# Substitutions at the interface of a minibinder and a thioredoxin domain

The target was a thioredoxin domain-containing protein from Streptomycetaceae.

Target sequence: MAAVGVHHPKEDAEFDFVLAHVGGPVLAYFWGVWAAACKDLEPVVKDVAREYAGRVAVVRTDIVRCPAATKRYEVLGAPTFVLIRDGEAVATTTEATDGAGVRAFLDAHL

Starting binder sequence: QIRNDDIRELKEKAKKLREKLIEKFRRKRRDDADDDDDDIFTLRLLLNMVYQMIEQLNQYTDDGDHDDDDDDGDDWLEEMIETLQTLAKRVDD

Predicted structure:
Amino acid sequence: MAAVGVHHPKEDAEFDFVLAHVGGPVLAYFWGVWAAACKDLEPVVKDVAREYAGRVAVVRTDIVRCPAATKRYEVLGAPTFVLIRDGEAVATTTEATDGAGVRAFLDAHL
Amino acid sequence: QIRNDDIRELKEKAKKLREKLIEKFRRKRRDDADDDDDDIFTLRLLLNMVYQMIEQLNQYTDDGDHDDDDDDGDDWLEEMIETLQTLAKRVDD
Repeated sequence: MAAVGVHHPKEDAEFDFVLAHVGGPVLAYFWGVWAAACKDLEPVVKDVAREYAGRVAVVRTDIVRCPAATKRYEVLGAPTFVLIRDGEAVATTTEATDGAGVRAFLDAHL
Repeated sequence: QIRNDDIRELKEKAKKLREKLIEKFRRKRRDDADDDDDDIFTLRLLLNMVYQMIEQLNQYTDDGDHDDDDDDGDDWLEEMIETLQTLAKRVDD
């Protein structure tokens, strides 16, 4: 399997394709432009994807463009991080709004 | 100058979308709130998104009477434009 960085599915079909073709756990970062915290998280998510390469694939998921994924994982707002294994959410947080929070979430659940 | 006119147009589009969503929300609550709880929940989420986008756009005009020339800010504004276009299309469907 090729190493994966941050995936940016444009819509639900690409989201499903990425989940089906990533061979390990997925950190789905559900984001939205309306959420100011997401603006601050943009560089953080890039750094996390590099730091955790090979342990988790990061999928940056636009809540608006991916409504089926948003509903499937019961995402109620942005930012929301969902750790997904085999298509199932194994952990979710809405409180990771900076790099320390994202890393703590991953370290607790990977 | 042109950029300020684009922000004003974008804010007007967001306000019109908000009005459409408020009307859809009121009709849904009056007609049958139990028939489709997912639709009511989705409308609340969309309204919250649009309210927050208007608030961000207000800050661009209030704080940005000087254009900051921040490249990251331009990318975020482009995302807001695309998001509003997507939401408008979905509401019209």

All structures and outcomes described here were predicted computationally, and none was measured.

## Helix 2 and the surface around target W34

Step 1 made L45I and E82Q in the starting design, the first incumbent. Binder L45, in helix 2, grazed target L76, while binder E82, in helix 3, formed a salt bridge with target R65. The predicted hold was neither tighter nor looser, and the incumbent stayed. I45 had no lasting contact, and Q82 hydrogen-bonded to R65, suggesting that a neutral polar group could replace the charge.

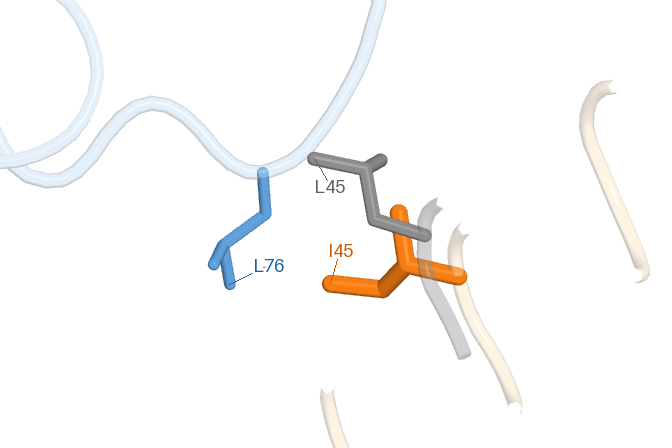
L45I near target L76, with the old side chain in gray, the new one in orange and the target residue in blue. Each close-up shows one of several predicted models, with close polar atoms joined by dashes; the text follows the consensus of the predictions, so the two can differ.

Step 2 introduced M49I and M53W in helix 2. Both methionines lay against target W34, and M49 also met target V64. The variant's modelled grip neither tightened nor loosened, so it was set aside. I49 kept only W34, whereas W53 covered target V33 and W34. Among other shifts, binder L45 reached target I63 and binder Q56 lost its hydrogen bond to V33. Gains and losses may have cancelled.

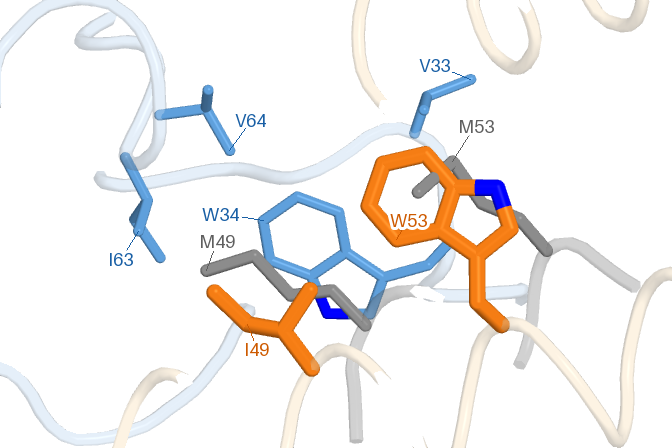
M49I and M53W with target V33, W34, I63 and V64.

Step 3 combined M49G, removing the side chain that met target W34 and V64, with A88N at a noncontacting position in helix 3. Predicted binding was stronger than the incumbent's, and both substitutions were carried forward. G49 only brushed W34, and N88 stayed off the interface, so the contacts did not explain the gain. Removing bulk may have let the helix settle better.

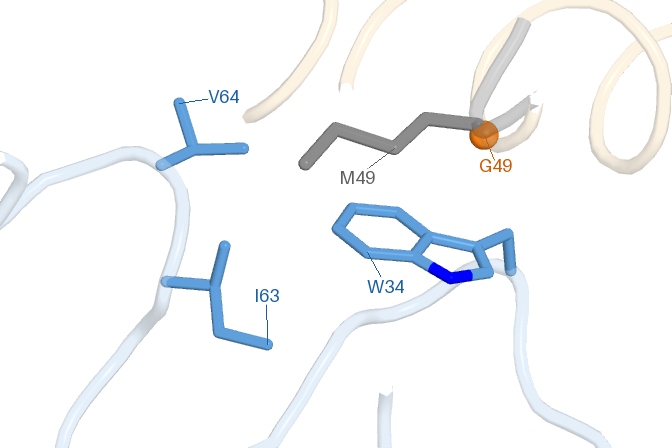
M49G with target W34, I63 and V64.

Step 4 made T42L and Q56N in helix 2. T42 had no stable contact, and Q56 hydrogen-bonded to the backbone of target V33 and W34. With this pair, engagement was predicted to be enhanced, and the variant became the incumbent. L42 nestled against target P67, T70 and K71, and N56 kept the bond to W34. The salt bridge to K71 passed from binder D38 to D39. The added nonpolar packing plausibly helped, although neither substitution was tested alone.

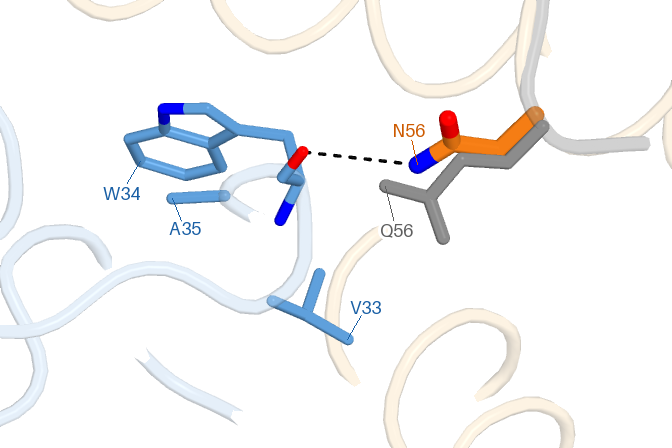
Q56N with target V33, W34 and A35.

Step 5 paired I2P, off the interface in helix 1, with M53L, where the methionine now rested on target V33 and W34. The computed hold was far looser, and the pair was rejected. P2 made no contact, and L53 scarcely reached either residue. Branched leucine probably lacked methionine's reach, though proline could also have disturbed the start of helix 1.

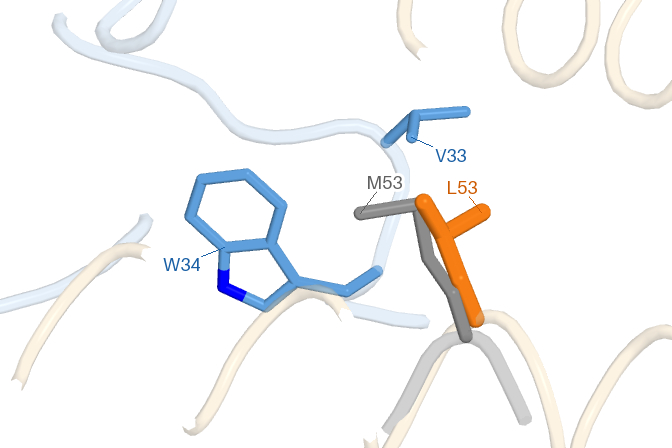
M53L with target V33 and W34.

## Contacts along helices 2 and 3

Step 6 introduced D39K in helix 2 and T86L in helix 3. D39 formed the salt bridge with target K71, and T86 touched target V64. The predicted grip loosened sharply, and neither substitution was kept. K39 had no lasting partner, and L86 lay against target R65. Binder D38 resumed the bridge to K71, but binder L42 lost its contact with that lysine. Placing a positive charge near K71 was a likely cost.

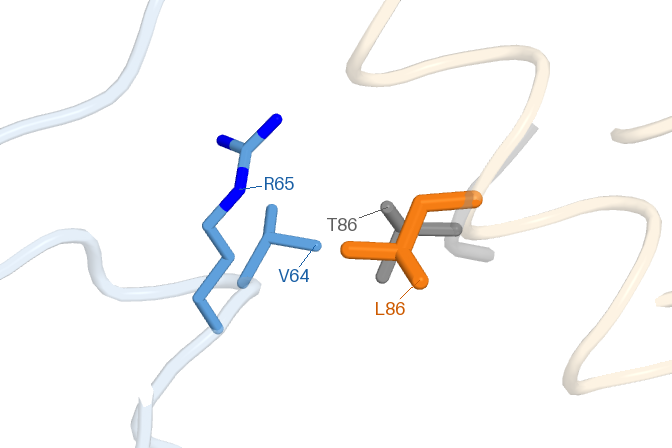
T86L with target V64 and R65.

Step 7 tested F41T in helix 2 with L84I in helix 3. F41 leaned on target L76, whereas L84 had no regular target contact. This variant's modelled binding was stronger than that of the incumbent, which it replaced. T41 only skimmed L76, and I84 remained outside the interface, leaving the gain unexplained by contacts. Less bulk at position 41 or better packing within the binder could have contributed.

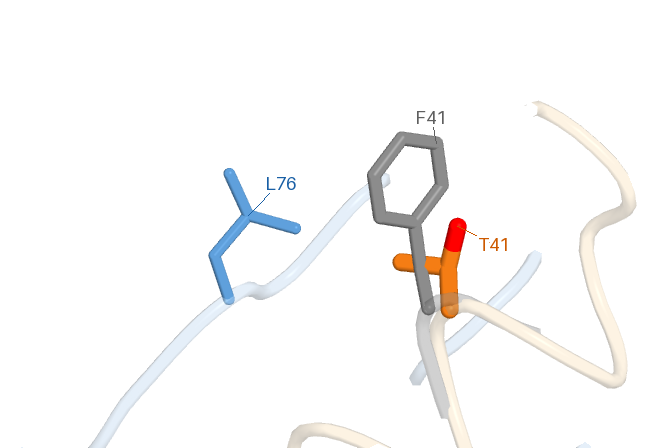
F41T with target L76.

Step 8 combined D34P, at a noncontacting loop position, with R90F in helix 3. R90 hydrogen-bonded to the backbone of target V64 and lay against target P67. Engagement was predicted to be preserved, and the incumbent was retained. Neither new residue held a contact with the target, which suggested that the arginine's interactions added little.

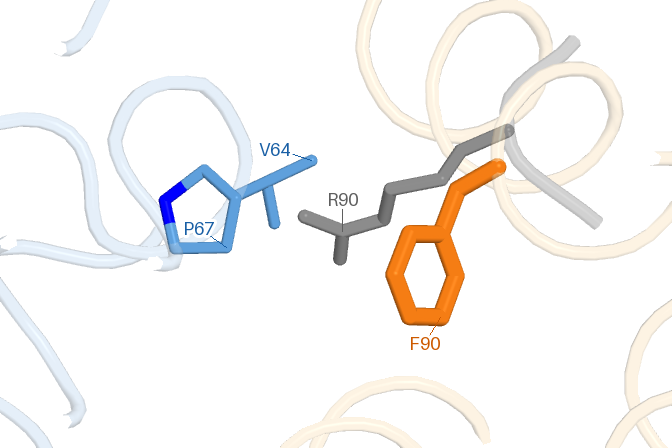
R90F with target V64 and P67.

Step 9 made M53L again, this time with L21I in helix 1. M53 covered target V33 and W34, and L21 was off the interface. The effect was a looser predicted hold, and the variant was dropped. I21 made no contact, and L53 again fell almost out of reach of V33 and W34. Losses with two different companions pointed to M53L as the probable cause.

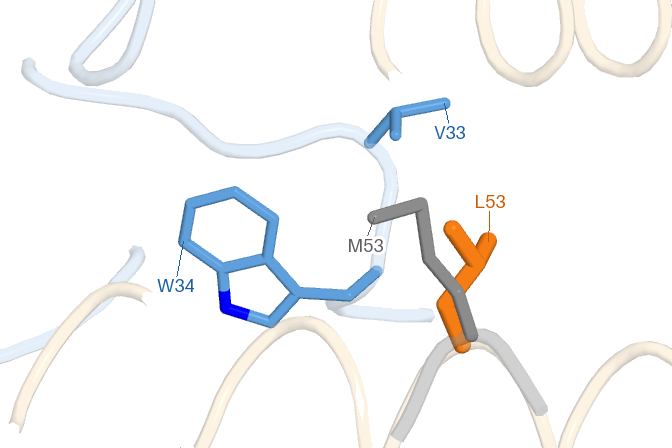
M53L beside target V33 and W34.

Step 10 introduced T86S and L87Y at adjacent helix 3 positions that both pressed on target V64. The computed grip loosened greatly, and the incumbent stood. The binder could not be placed reliably on the target, so no new contacts could be assigned. Serine lacks threonine's methyl group and tyrosine is larger and more polar than leucine, so either might have spoiled the fit around V64.

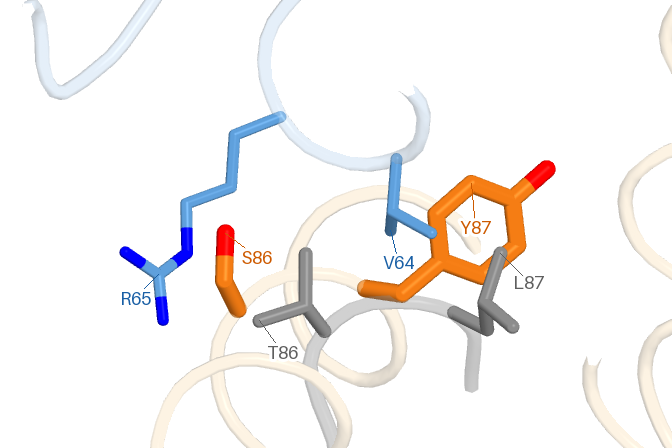
T86S and L87Y with target V64 and R65.

## The periphery and the face of helix 3

Step 11 made R26A in helix 1 and R44K in helix 2, replacing arginines that had no persistent target contact. Predicted binding was on par with that of the incumbent, which remained in place. Neither replacement engaged the target, consistent with these positions having little role in recognition.

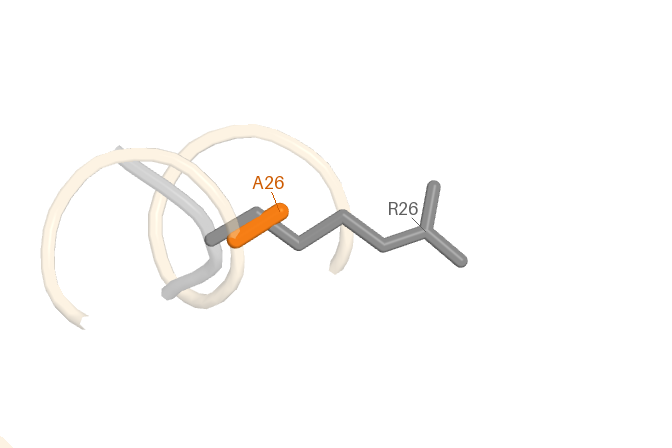
R26A in the binder, with no target residue near enough to be drawn.

Step 12 paired H66G, at a loop position off the interface, with T86L, where the threonine touched target V64. With these substitutions, engagement was expected to be preserved, and they were not adopted. G66 made no contact, L86 kept V64, and binder R90 slipped off target P67. Leucine thus appeared tolerable at position 86, making D39K the likelier cause of the loss in step 6, although the incumbent had since changed.

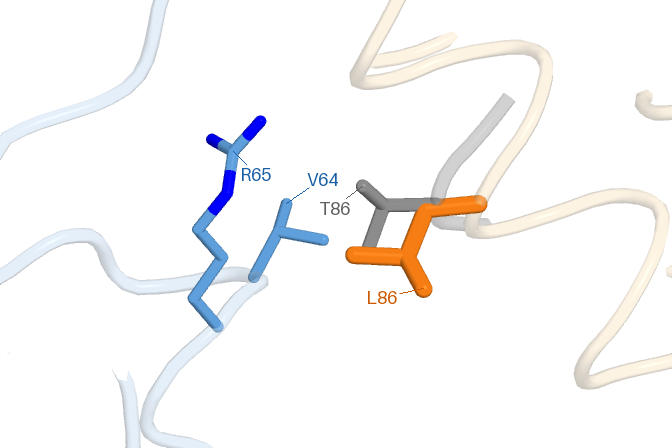
T86L beside target V64 and R65.

Step 13 introduced D72E and R90F in helix 3. D72 grazed target K39, and R90 contacted target P67 and the V64 backbone. The modelled hold was neither tighter nor looser, leaving the incumbent unchanged. Neither E72 nor F90 maintained a contact. As in step 8, the arginine's hydrogen bond seemed dispensable.

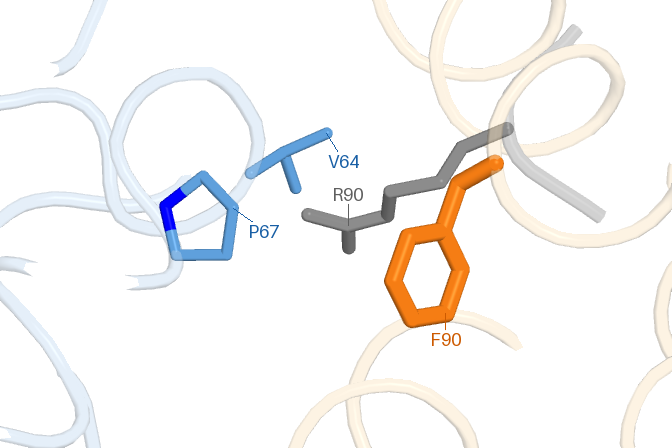
R90F beside target V64 and P67.

Step 14 tested E79V and T83L in helix 3. E79 lay against target W31 and V33, near the like charge of target D62, and T83 met target V33 and V64. The predicted grip loosened markedly, and the pair was discarded. V79 kept only V33, while L83 added target W34 to the threonine's partners. Binder M53 lost V33, and binder T86 lost V64. The larger leucine may have displaced these neighbours, or losing W31 may have outweighed any relief of charge repulsion.

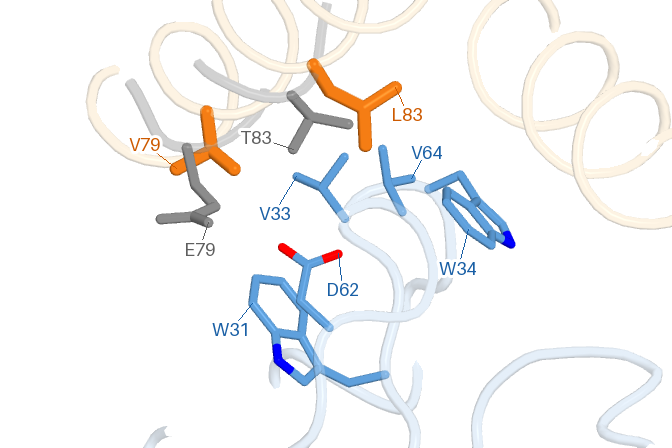
E79V and T83L with target W31, V33, W34, D62 and V64.

## The patch around target P67, K71 and L76

Step 15 made L42N and T86N. Binder L42 sat against target P67, T70 and K71, and binder T86 against target V64. Computed binding was far weaker than that of the incumbent, which was kept. N42 only brushed P67, and N86 made glancing contact with target V64 and R65. The polar amides probably could not replace the nonpolar packing, though their separate costs were unknown.

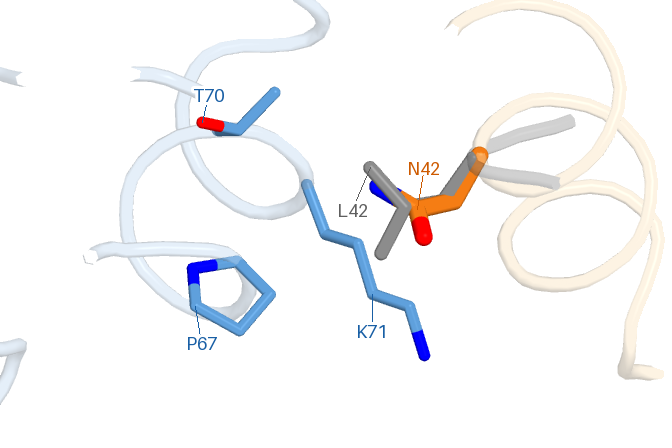
L42N with target P67, T70 and K71.

Step 16 combined the reversion L42T with G49D. L42 covered target P67, T70 and K71, while G49 lightly touched target W34. Engagement was predicted to be severely impaired, and the variant was rejected. T42 lost the leucine's contacts, and D49 pressed on W34. Binder L45 lost target I63, binder M53 lost target V33, and the K71 salt bridge returned to binder D38. Both the missing leucine and a carboxylate crowded against tryptophan were plausible causes.

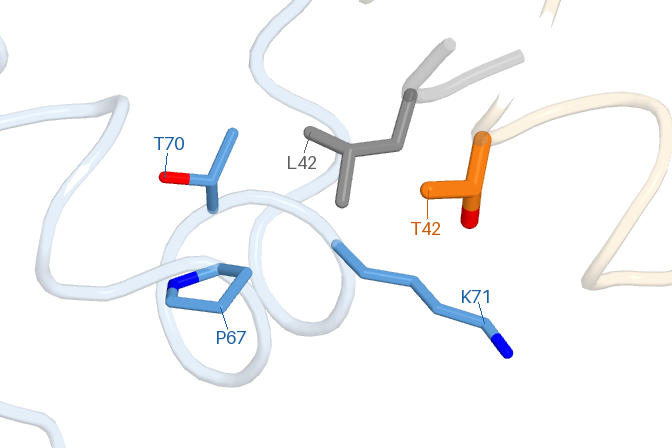
L42T with target P67, T70 and K71.

Step 17 paired L45Q with T86L. In the incumbent, L45 rested on target I63 and L76, and T86 on target V64. The predicted hold was far looser, and neither substitution was retained. Q45 still touched L76 and hydrogen-bonded to the backbone of target V75 and L76, but it left I63, and binder L42 came away from target P67, T70 and K71. L86 kept V64. Because T86L had been tolerated in step 12, the glutamine was probably responsible, its hydrogen bonds failing to repay the lost packing.

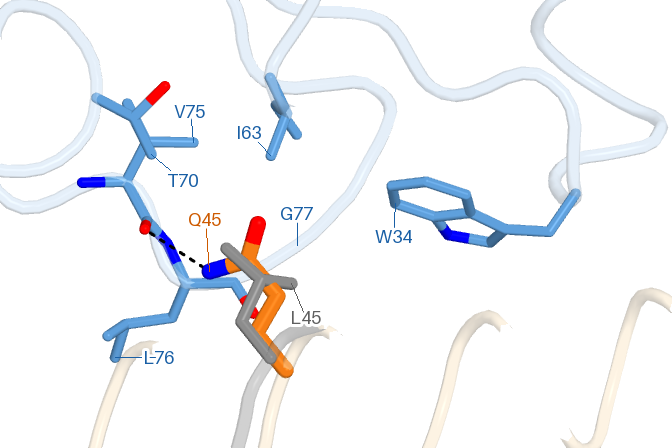
L45Q with target W34, I63, T70, V75, L76 and G77.

Step 18 introduced T41W and E79W. Binder T41 skimmed target L76, and binder E79 lay on target W31 and V33, close to target D62. The modelled grip loosened greatly, and the incumbent stayed. W41 spread across target E74, V75 and L76, while W79 kept W31 and V33 without the like-charge pairing. These contacts did not account for the loss, although either tryptophan may have been too bulky for its site.

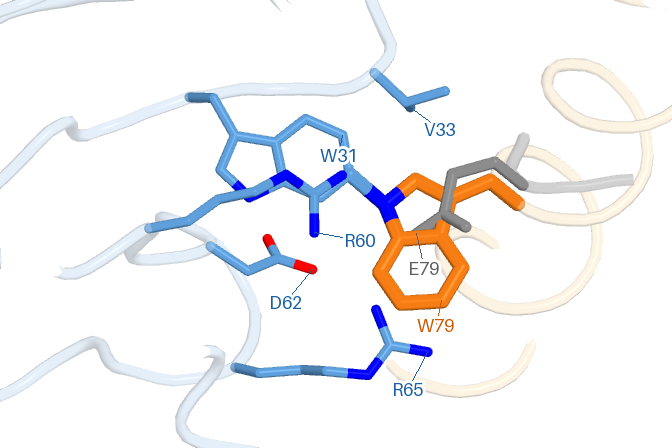
E79W with target W31, V33, R60, D62 and R65.

## The interface as a whole

The best design was the incumbent established in step 7, carrying F41T, T42L, M49G, Q56N, L84I and A88N. Its predicted binding was far stronger than that of the starting design, and its interface was modelled with confidence.

Final binder sequence: QIRNDDIRELKEKAKKLREKLIEKFRRKRRDDADDDDDDITLLRLLLNGVYQMIENLNQYTDDGDHDDDDDDGDDWLEEMIETIQTLNKRVDD

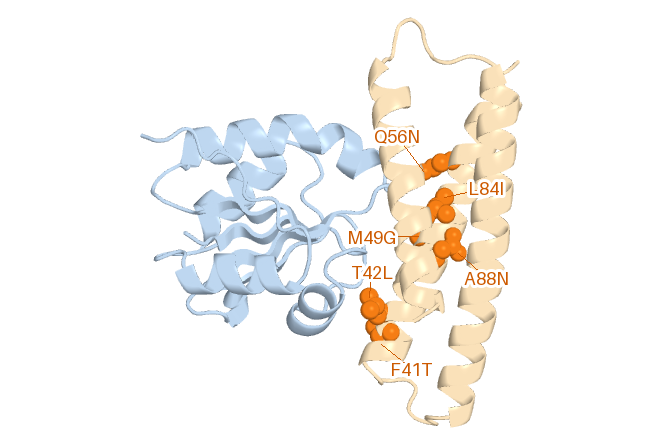
The whole final complex, with the target in pale blue, the binder in pale orange and side chains that differ from the start as orange spheres.

The predictions favored two helices laying mostly nonpolar surfaces against the target. On binder helix 2, this meant leucine at position 42 against target P67, T70 and K71, leucine at 45 against target I63 and L76, and a long, flexible methionine at 53 across target V33 and W34. An acidic residue at 39 complemented target K71, while binder Q52 lay against W34 and binder N56 hydrogen-bonded to its backbone. Small residues at 41 and 49 accompanied gains, although neither was tested alone.

On binder helix 3, the favored arrangement kept E79 against target W31 and V33, with moderately sized T83, T86 and L87 around target V64. Binder W76 spanned target W31, V33, C38, K39 and E42, and binder M80 met V33, but neither was varied. Position 86 tolerated leucine, 82 glutamine and 90 phenylalanine.

The predictions disfavored variants with polar residues at binder positions 42 or 45, lysine at 39 or leucine at 53. With less certain attribution, they also disfavored aspartate at 49, replacement of E79, serine or asparagine at 86, and much larger side chains at 41, 83 or 87. Added contacts did not reliably improve predicted binding, particularly when neighbouring residues lost their packing in exchange.